The target was Immunity 22 family protein: MENRVHLWIGSNFSSEEEYTYYFELDYSEEDGIDSPNYRVCGFCKDLGIVWYDEDFIGVIPRFDNNVTLDEILVDAAVDESEISFIKAKCEELGIKSANAIFWYQDPELVIKNSDNQTYNNLHYVGEYNGD

The starting antibody Fv, numbered sequentially along each chain, was: VH: EVQLQQSGPELVQPGASVKISCKTSGYIDALYDMHWVKQSHGKSLEWIGGINPNSDKISYKQSFKDKATLTVDKSSSTAYMELNSLTSEDSAVYYCATLDEYYWGQGTLVTVSA VL: DILLTQSPAILSVSPGERVSFSCRASQSVEKSFHWFQQRINGSPRLLIEYATIRTSGIPSRFSGSGSGTDFTLTINSVESEDIADYYCQQTKGDTITFGSGTKLEIK

Structure prediction before any mutation:
Amino acid sequence: MENRVHLWIGSNFSSEEEYTYYFELDYSEEDGIDSPNYRVCGFCKDLGIVWYDEDFIGVIPRFDNNVTLDEILVDAAVDESEISFIKAKCEELGIKSANAIFWYQDPELVIKNSDNQTYNNLHYVGEYNGD
Amino acid sequence: EVQLQQSGPELVQPGASVKISCKTSGYIDALYDMHWVKQSHGKSLEWIGGINPNSDKISYKQSFKDKATLTVDKSSSTAYMELNSLTSEDSAVYYCATLDEYYWGQGTLVTVSA
Amino acid sequence: DILLTQSPAILSVSPGERVSFSCRASQSVEKSFHWFQQRINGSPRLLIEYATIRTSGIPSRFSGSGSGTDFTLTINSVESEDIADYYCQQTKGDTITFGSGTKLEIK
């Protein structure tokens, strides 16, 4: 079983409704993505896809304020051996603290040209082994 | 990230046809609904139609039904719009857009000379 | 087709001012209503979808409000980079329509 996850870390202080809407898939249409009224969610738009598997995403509650990288990574679904690499990438991106984190497991997904693009105000920090 | 690259500008005679291409790069296995939009100089945006490459559904604004023909070549991830029987009223910039108009092409200028 | 009427045609404001763009639909579009920005020589850029939702990367000074027939785009404190044309769009009907646009000028 492949257990690699894509990881996003950053600061997002929008309302809970706005934060979660970014990930919300449109199940209201009987024909799904084939319906002319289907809405592509924000996460899908940023990835350039029309659908993601929400059984494989990890979105944990945000902190009220920015916390240290060690604190934000405590509950992340990444192998402990990856923590030092994640912290190094965050420092390279200028991320010294954060209040939000999410991850997505998709072994076929390739993310390109992500360095300046944000995902719900978070930065893509890479693909890592999961725990 | 998705990029839409359109074919270059066209200078054409009245009565001719033109075929504009729109090539998708990035996540090419998700060629989704492609919409085409006309913008005459100094004027608003006007939706022409859309094509869904997976369901084969094509929709046109009524005023473009006999003017425009939308097609897709899935193997090259390229959408096309053909405009026929051109007149000076068809001189405009034409855009392609996808993913609920989140990604747009750079536009293709069509000039129909008198 | 659903007609979208934008007003005014031109807004001229100073940097830092609050500005509002108005768009009215000829019949209810509920929340199937969107706002676009187009800078000179640029392609349209989706700012607000479904009346109130900022798309990814749009600064918080932009906000949208309304439902049904009357919609407003607001820039809380205008910046020089906001010089552009602004268009409303509806997607409720079988066809997509756009408003005529409002040009934002900054003194």

All structures and binding effects here were computed with a model, not measured.

## Mutant 1

The first mutant combined heavy-chain L99->Y + light-chain S56->L. The leucine had rested against target G48, and the serine had hydrogen-bonded to target D46. Predicted binding was much weaker than for the starting design, which remained the running best. No reliable complex emerged, so crowding by tyrosine and loss of the serine's bond were both possible causes.

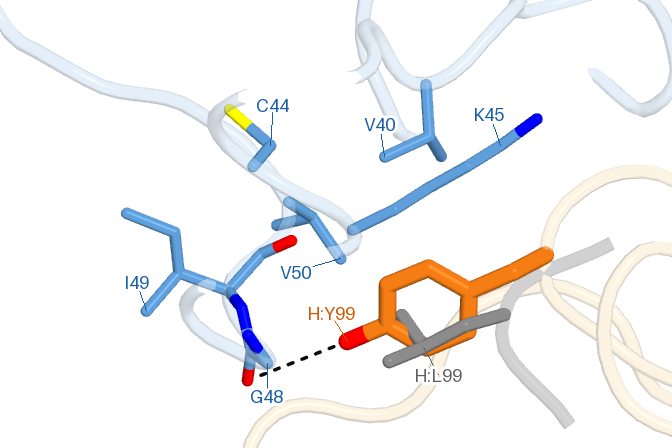
Heavy-chain L99->Y near target V40, K45 and G48, with the old side chain gray, the new one orange and target residues blue. The close-ups each come from a single predicted structure, whose polar contacts are dashed; the text goes by what most predictions agree on, which may be fewer bonds.

## Mutant 2

Heavy-chain Y27->F + L99->R altered a tyrosine lying against target I49, L109 and V110, along with the leucine beside G48. This mutant was predicted to bind far worse and was dropped. Its placement was uncertain. Arginine may have suited the leucine's site poorly, but its effect could not be separated from the loss of the tyrosine hydroxyl.

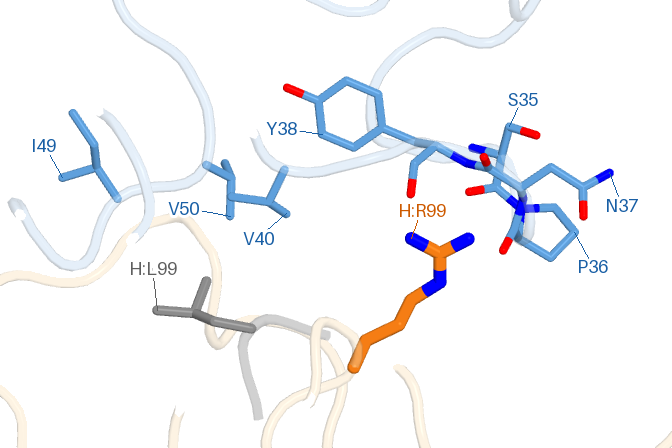
Heavy-chain L99->R laid onto the earlier pose, near target P36, Y38, V40 and V50.

## Mutant 3

Heavy-chain Y32->L replaced a ring that covered target V40 and V50. Predicted affinity fell sharply, and the running best stood. The model found no dependable binding arrangement. Since leucine is also hydrophobic, these valines probably called for something more specific, such as tyrosine's reach and flat face.

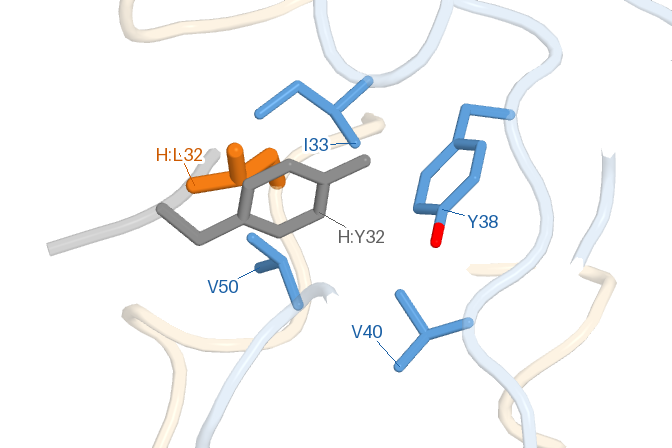
Heavy-chain Y32->L beside target V40 and V50.

## Mutant 4

Heavy-chain K57->V shortened a lysine that only grazed target P36. Predicted binding was essentially unchanged, and the mutation was not kept. Valine made no lasting contact, suggesting that the position contributed little in this pose.

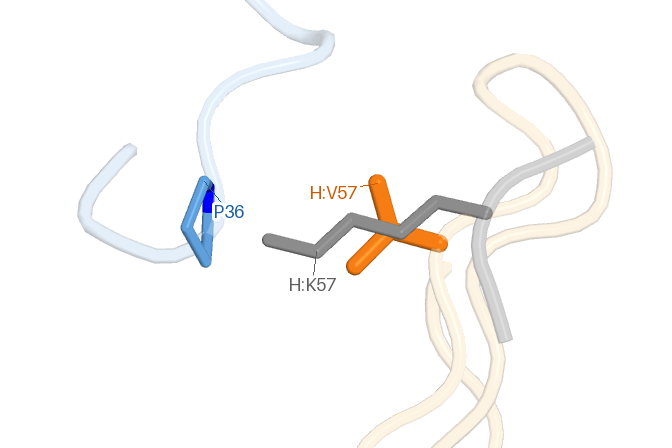
Heavy-chain K57->V near target P36.

## Mutant 5

In heavy-chain Y27->M + D100->I, the tyrosine had met target I49, L109 and V110, while the aspartate had touched target V40 and hydrogen-bonded to its backbone. The pair gave much lower predicted affinity and was discarded. The complex could not be modelled with confidence. Isoleucine's side chain cannot hydrogen-bond and methionine lacks a ring, so either could have been responsible.

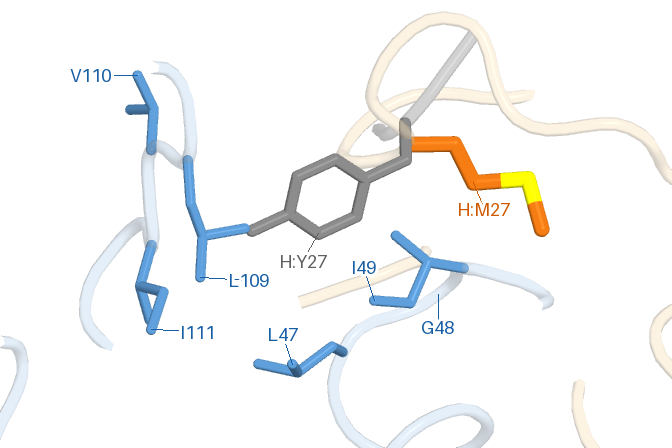
Heavy-chain Y27->M near target I49, L109 and V110.

## Mutant 6

Heavy-chain D100->K reversed the charge of the residue bonded to the target V40 backbone. It was predicted to bind worse than the running best and was set aside. No trustworthy pose resulted. Lysine was probably too long for that hydrogen bond, and its charge may have been unwelcome near target R39 and K45.

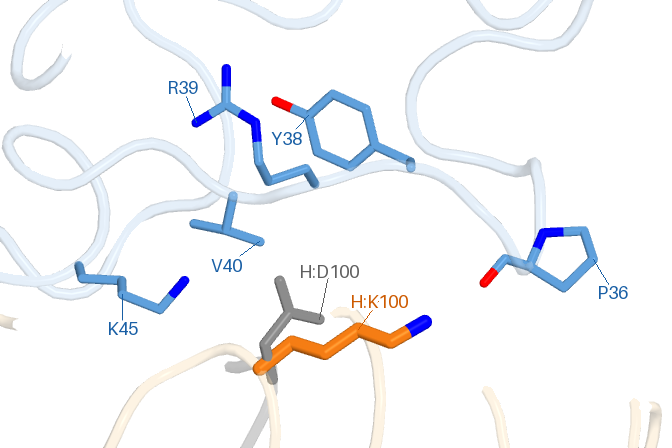
Heavy-chain D100->K laid onto the earlier pose, near target R39, V40 and K45.

## Mutant 7

Heavy-chain Y27->W + Y103->F changed the tyrosine against target I49, L109 and V110 and another that hydrogen-bonded to the target K45 backbone. Predicted binding was weaker, so neither was kept. Tryptophan lay against G48 instead of the hydrophobic patch, and phenylalanine touched K45 without a hydrogen bond. Either change could account for the decline.

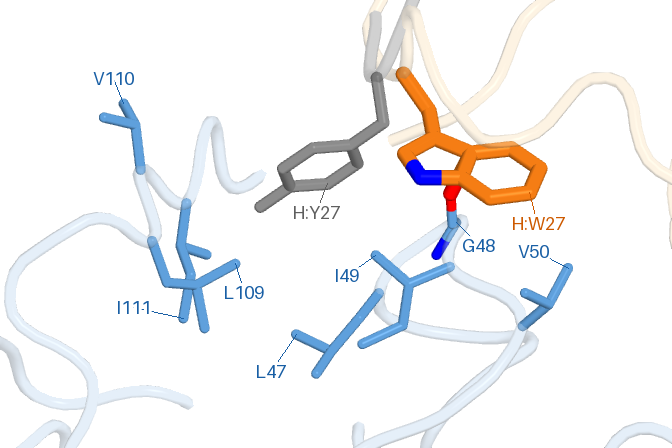
Heavy-chain Y27->W near target G48, I49, L109 and V110.

## Mutant 8

Heavy-chain Y32->G + L99->S removed the ring over target V40 and V50 and shrank the leucine next to G48. The result was a large drop in predicted affinity, leaving the running best in place. The model could not settle on a complex. Both mutations stripped away nonpolar surface, plausibly leaving this part of the target uncovered.

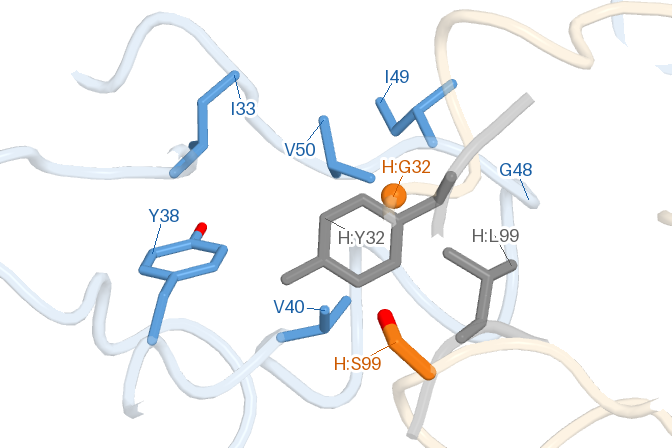
Heavy-chain Y32->G + L99->S laid onto the earlier pose, near target V40, G48 and V50.

## Mutant 9

Heavy-chain Y103->S put a small alcohol in place of the tyrosine bonded to the target K45 backbone. This mutant was predicted to bind much worse and went no further. Its binding geometry was unreliable. Serine kept a hydroxyl but probably could not reach as far, and the missing ring may also have supported the CDR-H3 loop.

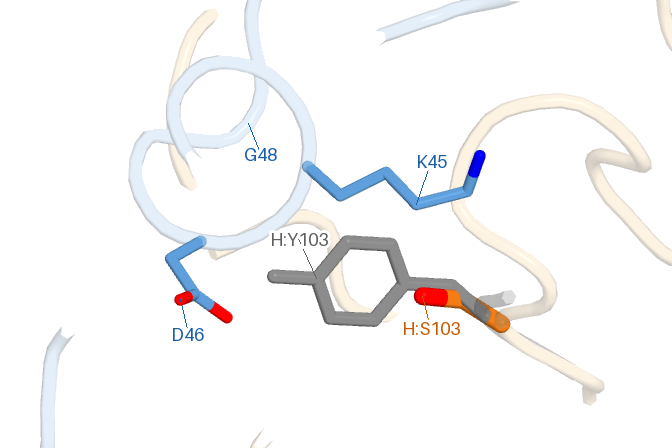
Heavy-chain Y103->S laid onto the earlier pose, near target K45, D46 and G48.

## Mutant 10

Heavy-chain Y32->K + light-chain E49->A replaced the ring on target V40 and V50 and a framework glutamate salt-bridged to target K45. Predicted binding weakened greatly, and the starting design remained the running best. No convincing pose was found. Placing a charge against valines and removing a salt bridge could each have been costly.

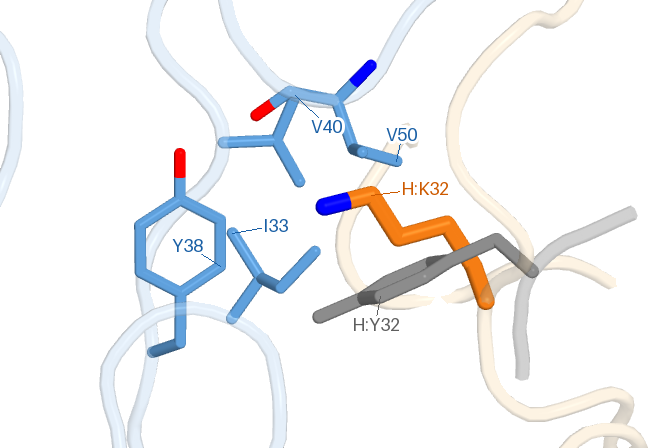
Heavy-chain Y32->K laid onto the earlier pose, near target V40 and V50.

## Mutant 11

Heavy-chain D100->N exchanged the aspartate at the target V40 backbone for a neutral amide of similar shape. Predicted affinity was higher, and this mutant became the running best. Asparagine kept the V40 contacts and added a hydrogen bond to the backbone of target Y38. An amide can both donate and accept hydrogen bonds, which likely suited this exposed stretch of backbone.

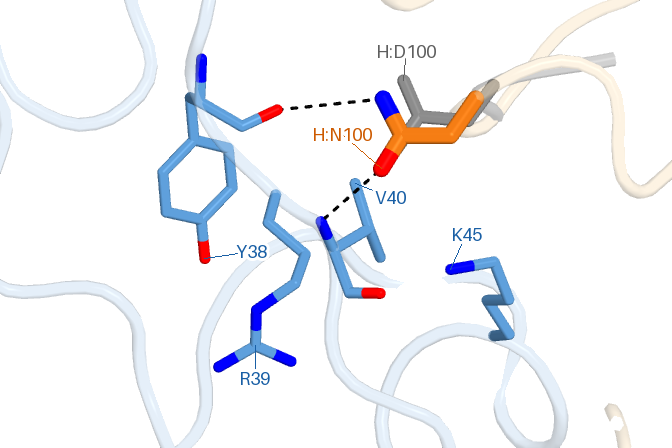
Heavy-chain D100->N beside target Y38, R39 and V40.

## Mutant 12

Light-chain K31->R + S32->K changed CDR-L1 residues that had no consistent contact with the target. The mutant was predicted to bind better, and both mutations joined N100 in the running best. Arginine formed a salt bridge with target E17, and lysine hydrogen-bonded to target S28.

The pose also shifted. In the heavy chain, Y32 gained a hydrogen bond to the target I49 backbone and D33 met target P36, while Y27 lost contact with target L47 and G48, and L99 with G48. Long, positive side chains probably suited the acidic target surface, though neither mutation was tested alone.

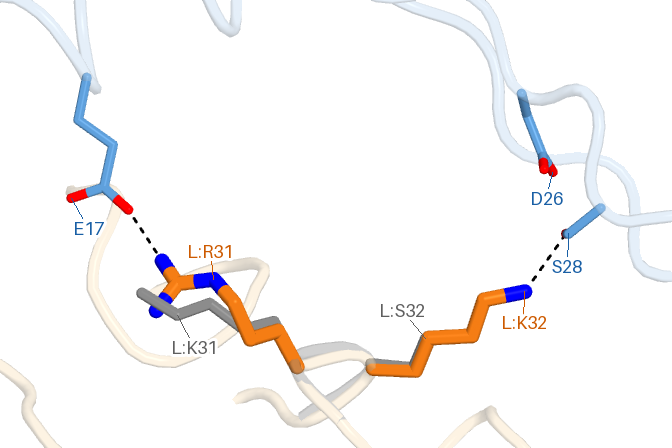
Light-chain K31->R + S32->K near target E17, D26 and S28, with the old binder laid onto the new pose.

## Mutant 13

Heavy-chain Y32->P + I58->T came next. The tyrosine had contacted target V40, G48, I49 and V50 and bonded to the I49 backbone, whereas the isoleucine only brushed P36. Predicted affinity was lower, and the pair was rejected. Proline scarcely reached V50, threonine remained marginal at P36, and heavy-chain Y102 lost contact with target K45. Losing the ring was the likelier cause, in line with mutant 3.

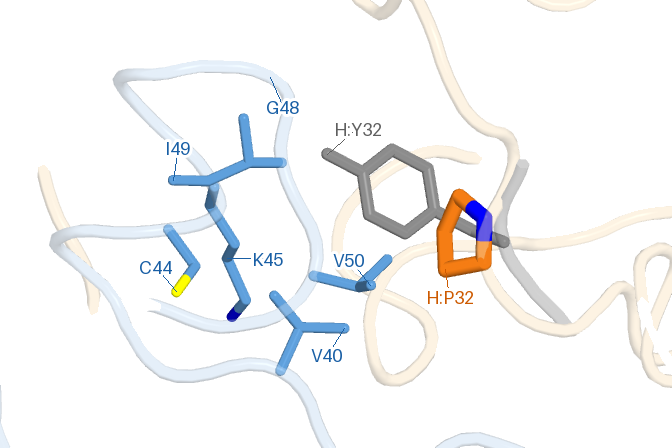
Heavy-chain Y32->P near target V40, I49 and V50.

## Mutant 14

Heavy-chain N100->T replaced the amide that lay against target R39 and bonded to the V40 backbone. Predicted binding was far weaker, so asparagine stayed. Threonine touched target K45 instead. Heavy-chain E101 lost its salt bridge to R39, and heavy-chain N52 and L99 lost contacts with target S35 and K45, respectively. Light-chain K32 gained a salt bridge to target E29. The short, branched threonine probably could not hold the backbone bond, unsettling its neighbors.

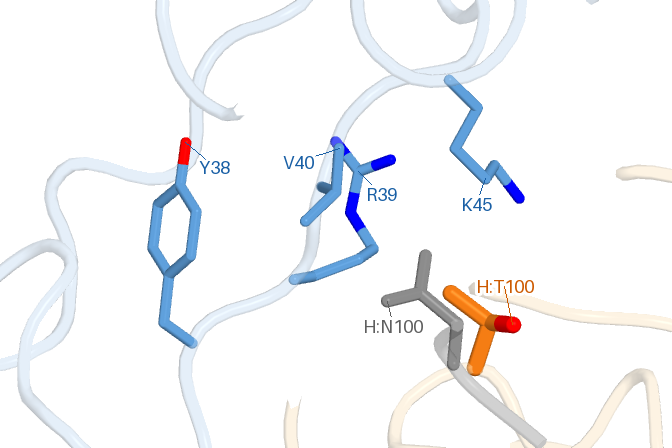
Heavy-chain N100->T near target R39, V40 and K45.

## Mutant 15

Heavy-chain D33->F + Y103->R altered an aspartate touching target P36 and a tyrosine that by then had no stable target contact. This combination was predicted to bind much worse and was not retained. Phenylalanine spread over target D34, S35 and P36, while arginine found no steady partner. The pose moved, and heavy-chain H35 and N52 lost hydrogen bonds to the target backbone at P36 and D34, respectively. The bulky ring may have displaced that loop, although removing Y103 could also have mattered.

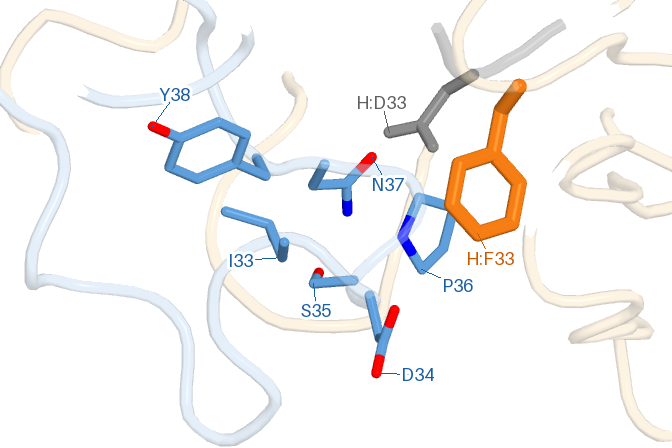
Heavy-chain D33->F beside target D34, S35 and P36.

## Mutant 16

Heavy-chain D29->G + D33->S removed an aspartate with no regular target contact and the one against target P36. Predicted binding was stronger, and both mutations were kept. Glycine lightly touched target G48, while serine held the P36 contact and added a hydrogen bond to its backbone.

Heavy-chain K57 now lay against target D34 and P36, and the backbone of light-chain D94 bonded to target N37. Heavy-chain N52 lost a contact with target S35, and light-chain Y50 its bond to R39. Serine's fit and reduced negative charge against an acidic target may both have helped.

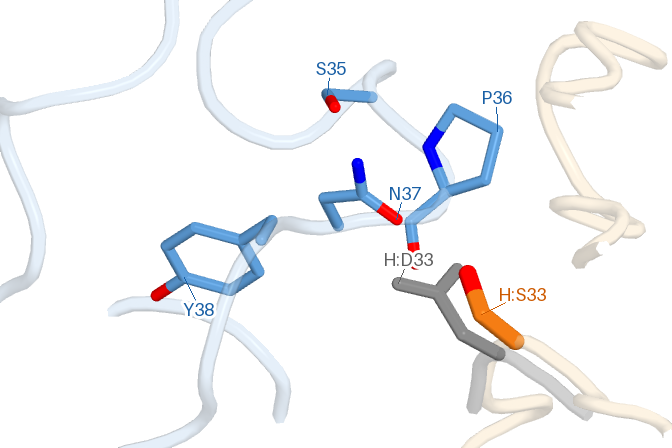
Heavy-chain D33->S beside target S35, P36 and N37.

## The final design

Mutant 16 was the overall best, with a confidently modelled interface and much higher predicted affinity than the start. It carried heavy-chain D29->G + D33->S + D100->N and light-chain K31->R + S32->K.

Its sequence was: VH: EVQLQQSGPELVQPGASVKISCKTSGYIGALYSMHWVKQSHGKSLEWIGGINPNSDKISYKQSFKDKATLTVDKSSSTAYMELNSLTSEDSAVYYCATLNEYYWGQGTLVTVSA VL: DILLTQSPAILSVSPGERVSFSCRASQSVERKFHWFQQRINGSPRLLIEYATIRTSGIPSRFSGSGSGTDFTLTINSVESEDIADYYCQQTKGDTITFGSGTKLEIK

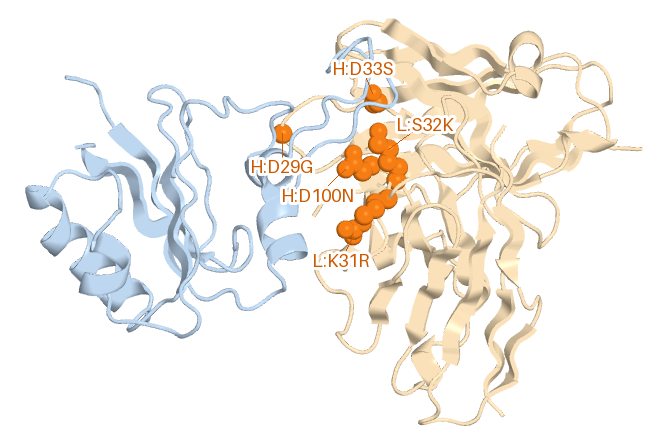
The whole final complex, with the target pale blue, the binder pale orange and side chains that differ from the start as orange spheres.

## What the predictions favored

The predictions favored a binder that covered target V40, I49 and V50 with a ring and hydrogen-bonded to the backbone from I33 to V40. In the heavy chain, that meant tyrosine at 32, asparagine at 100 and a small polar residue at 33, supported by H35, N52 and S55. Around this core, complementary charges paired heavy-chain E101 and light-chain E49 with target R39, light-chain R31 with E17, and heavy-chain K57 with D31.

The clearest changes to avoid were replacing heavy-chain Y32, putting lysine or threonine at heavy-chain 100, and shrinking heavy-chain Y103 to serine. Bulk at heavy-chain 33 and substitutions of heavy-chain Y27 or L99 also accompanied weaker predicted binding, but were only tried alongside other mutations.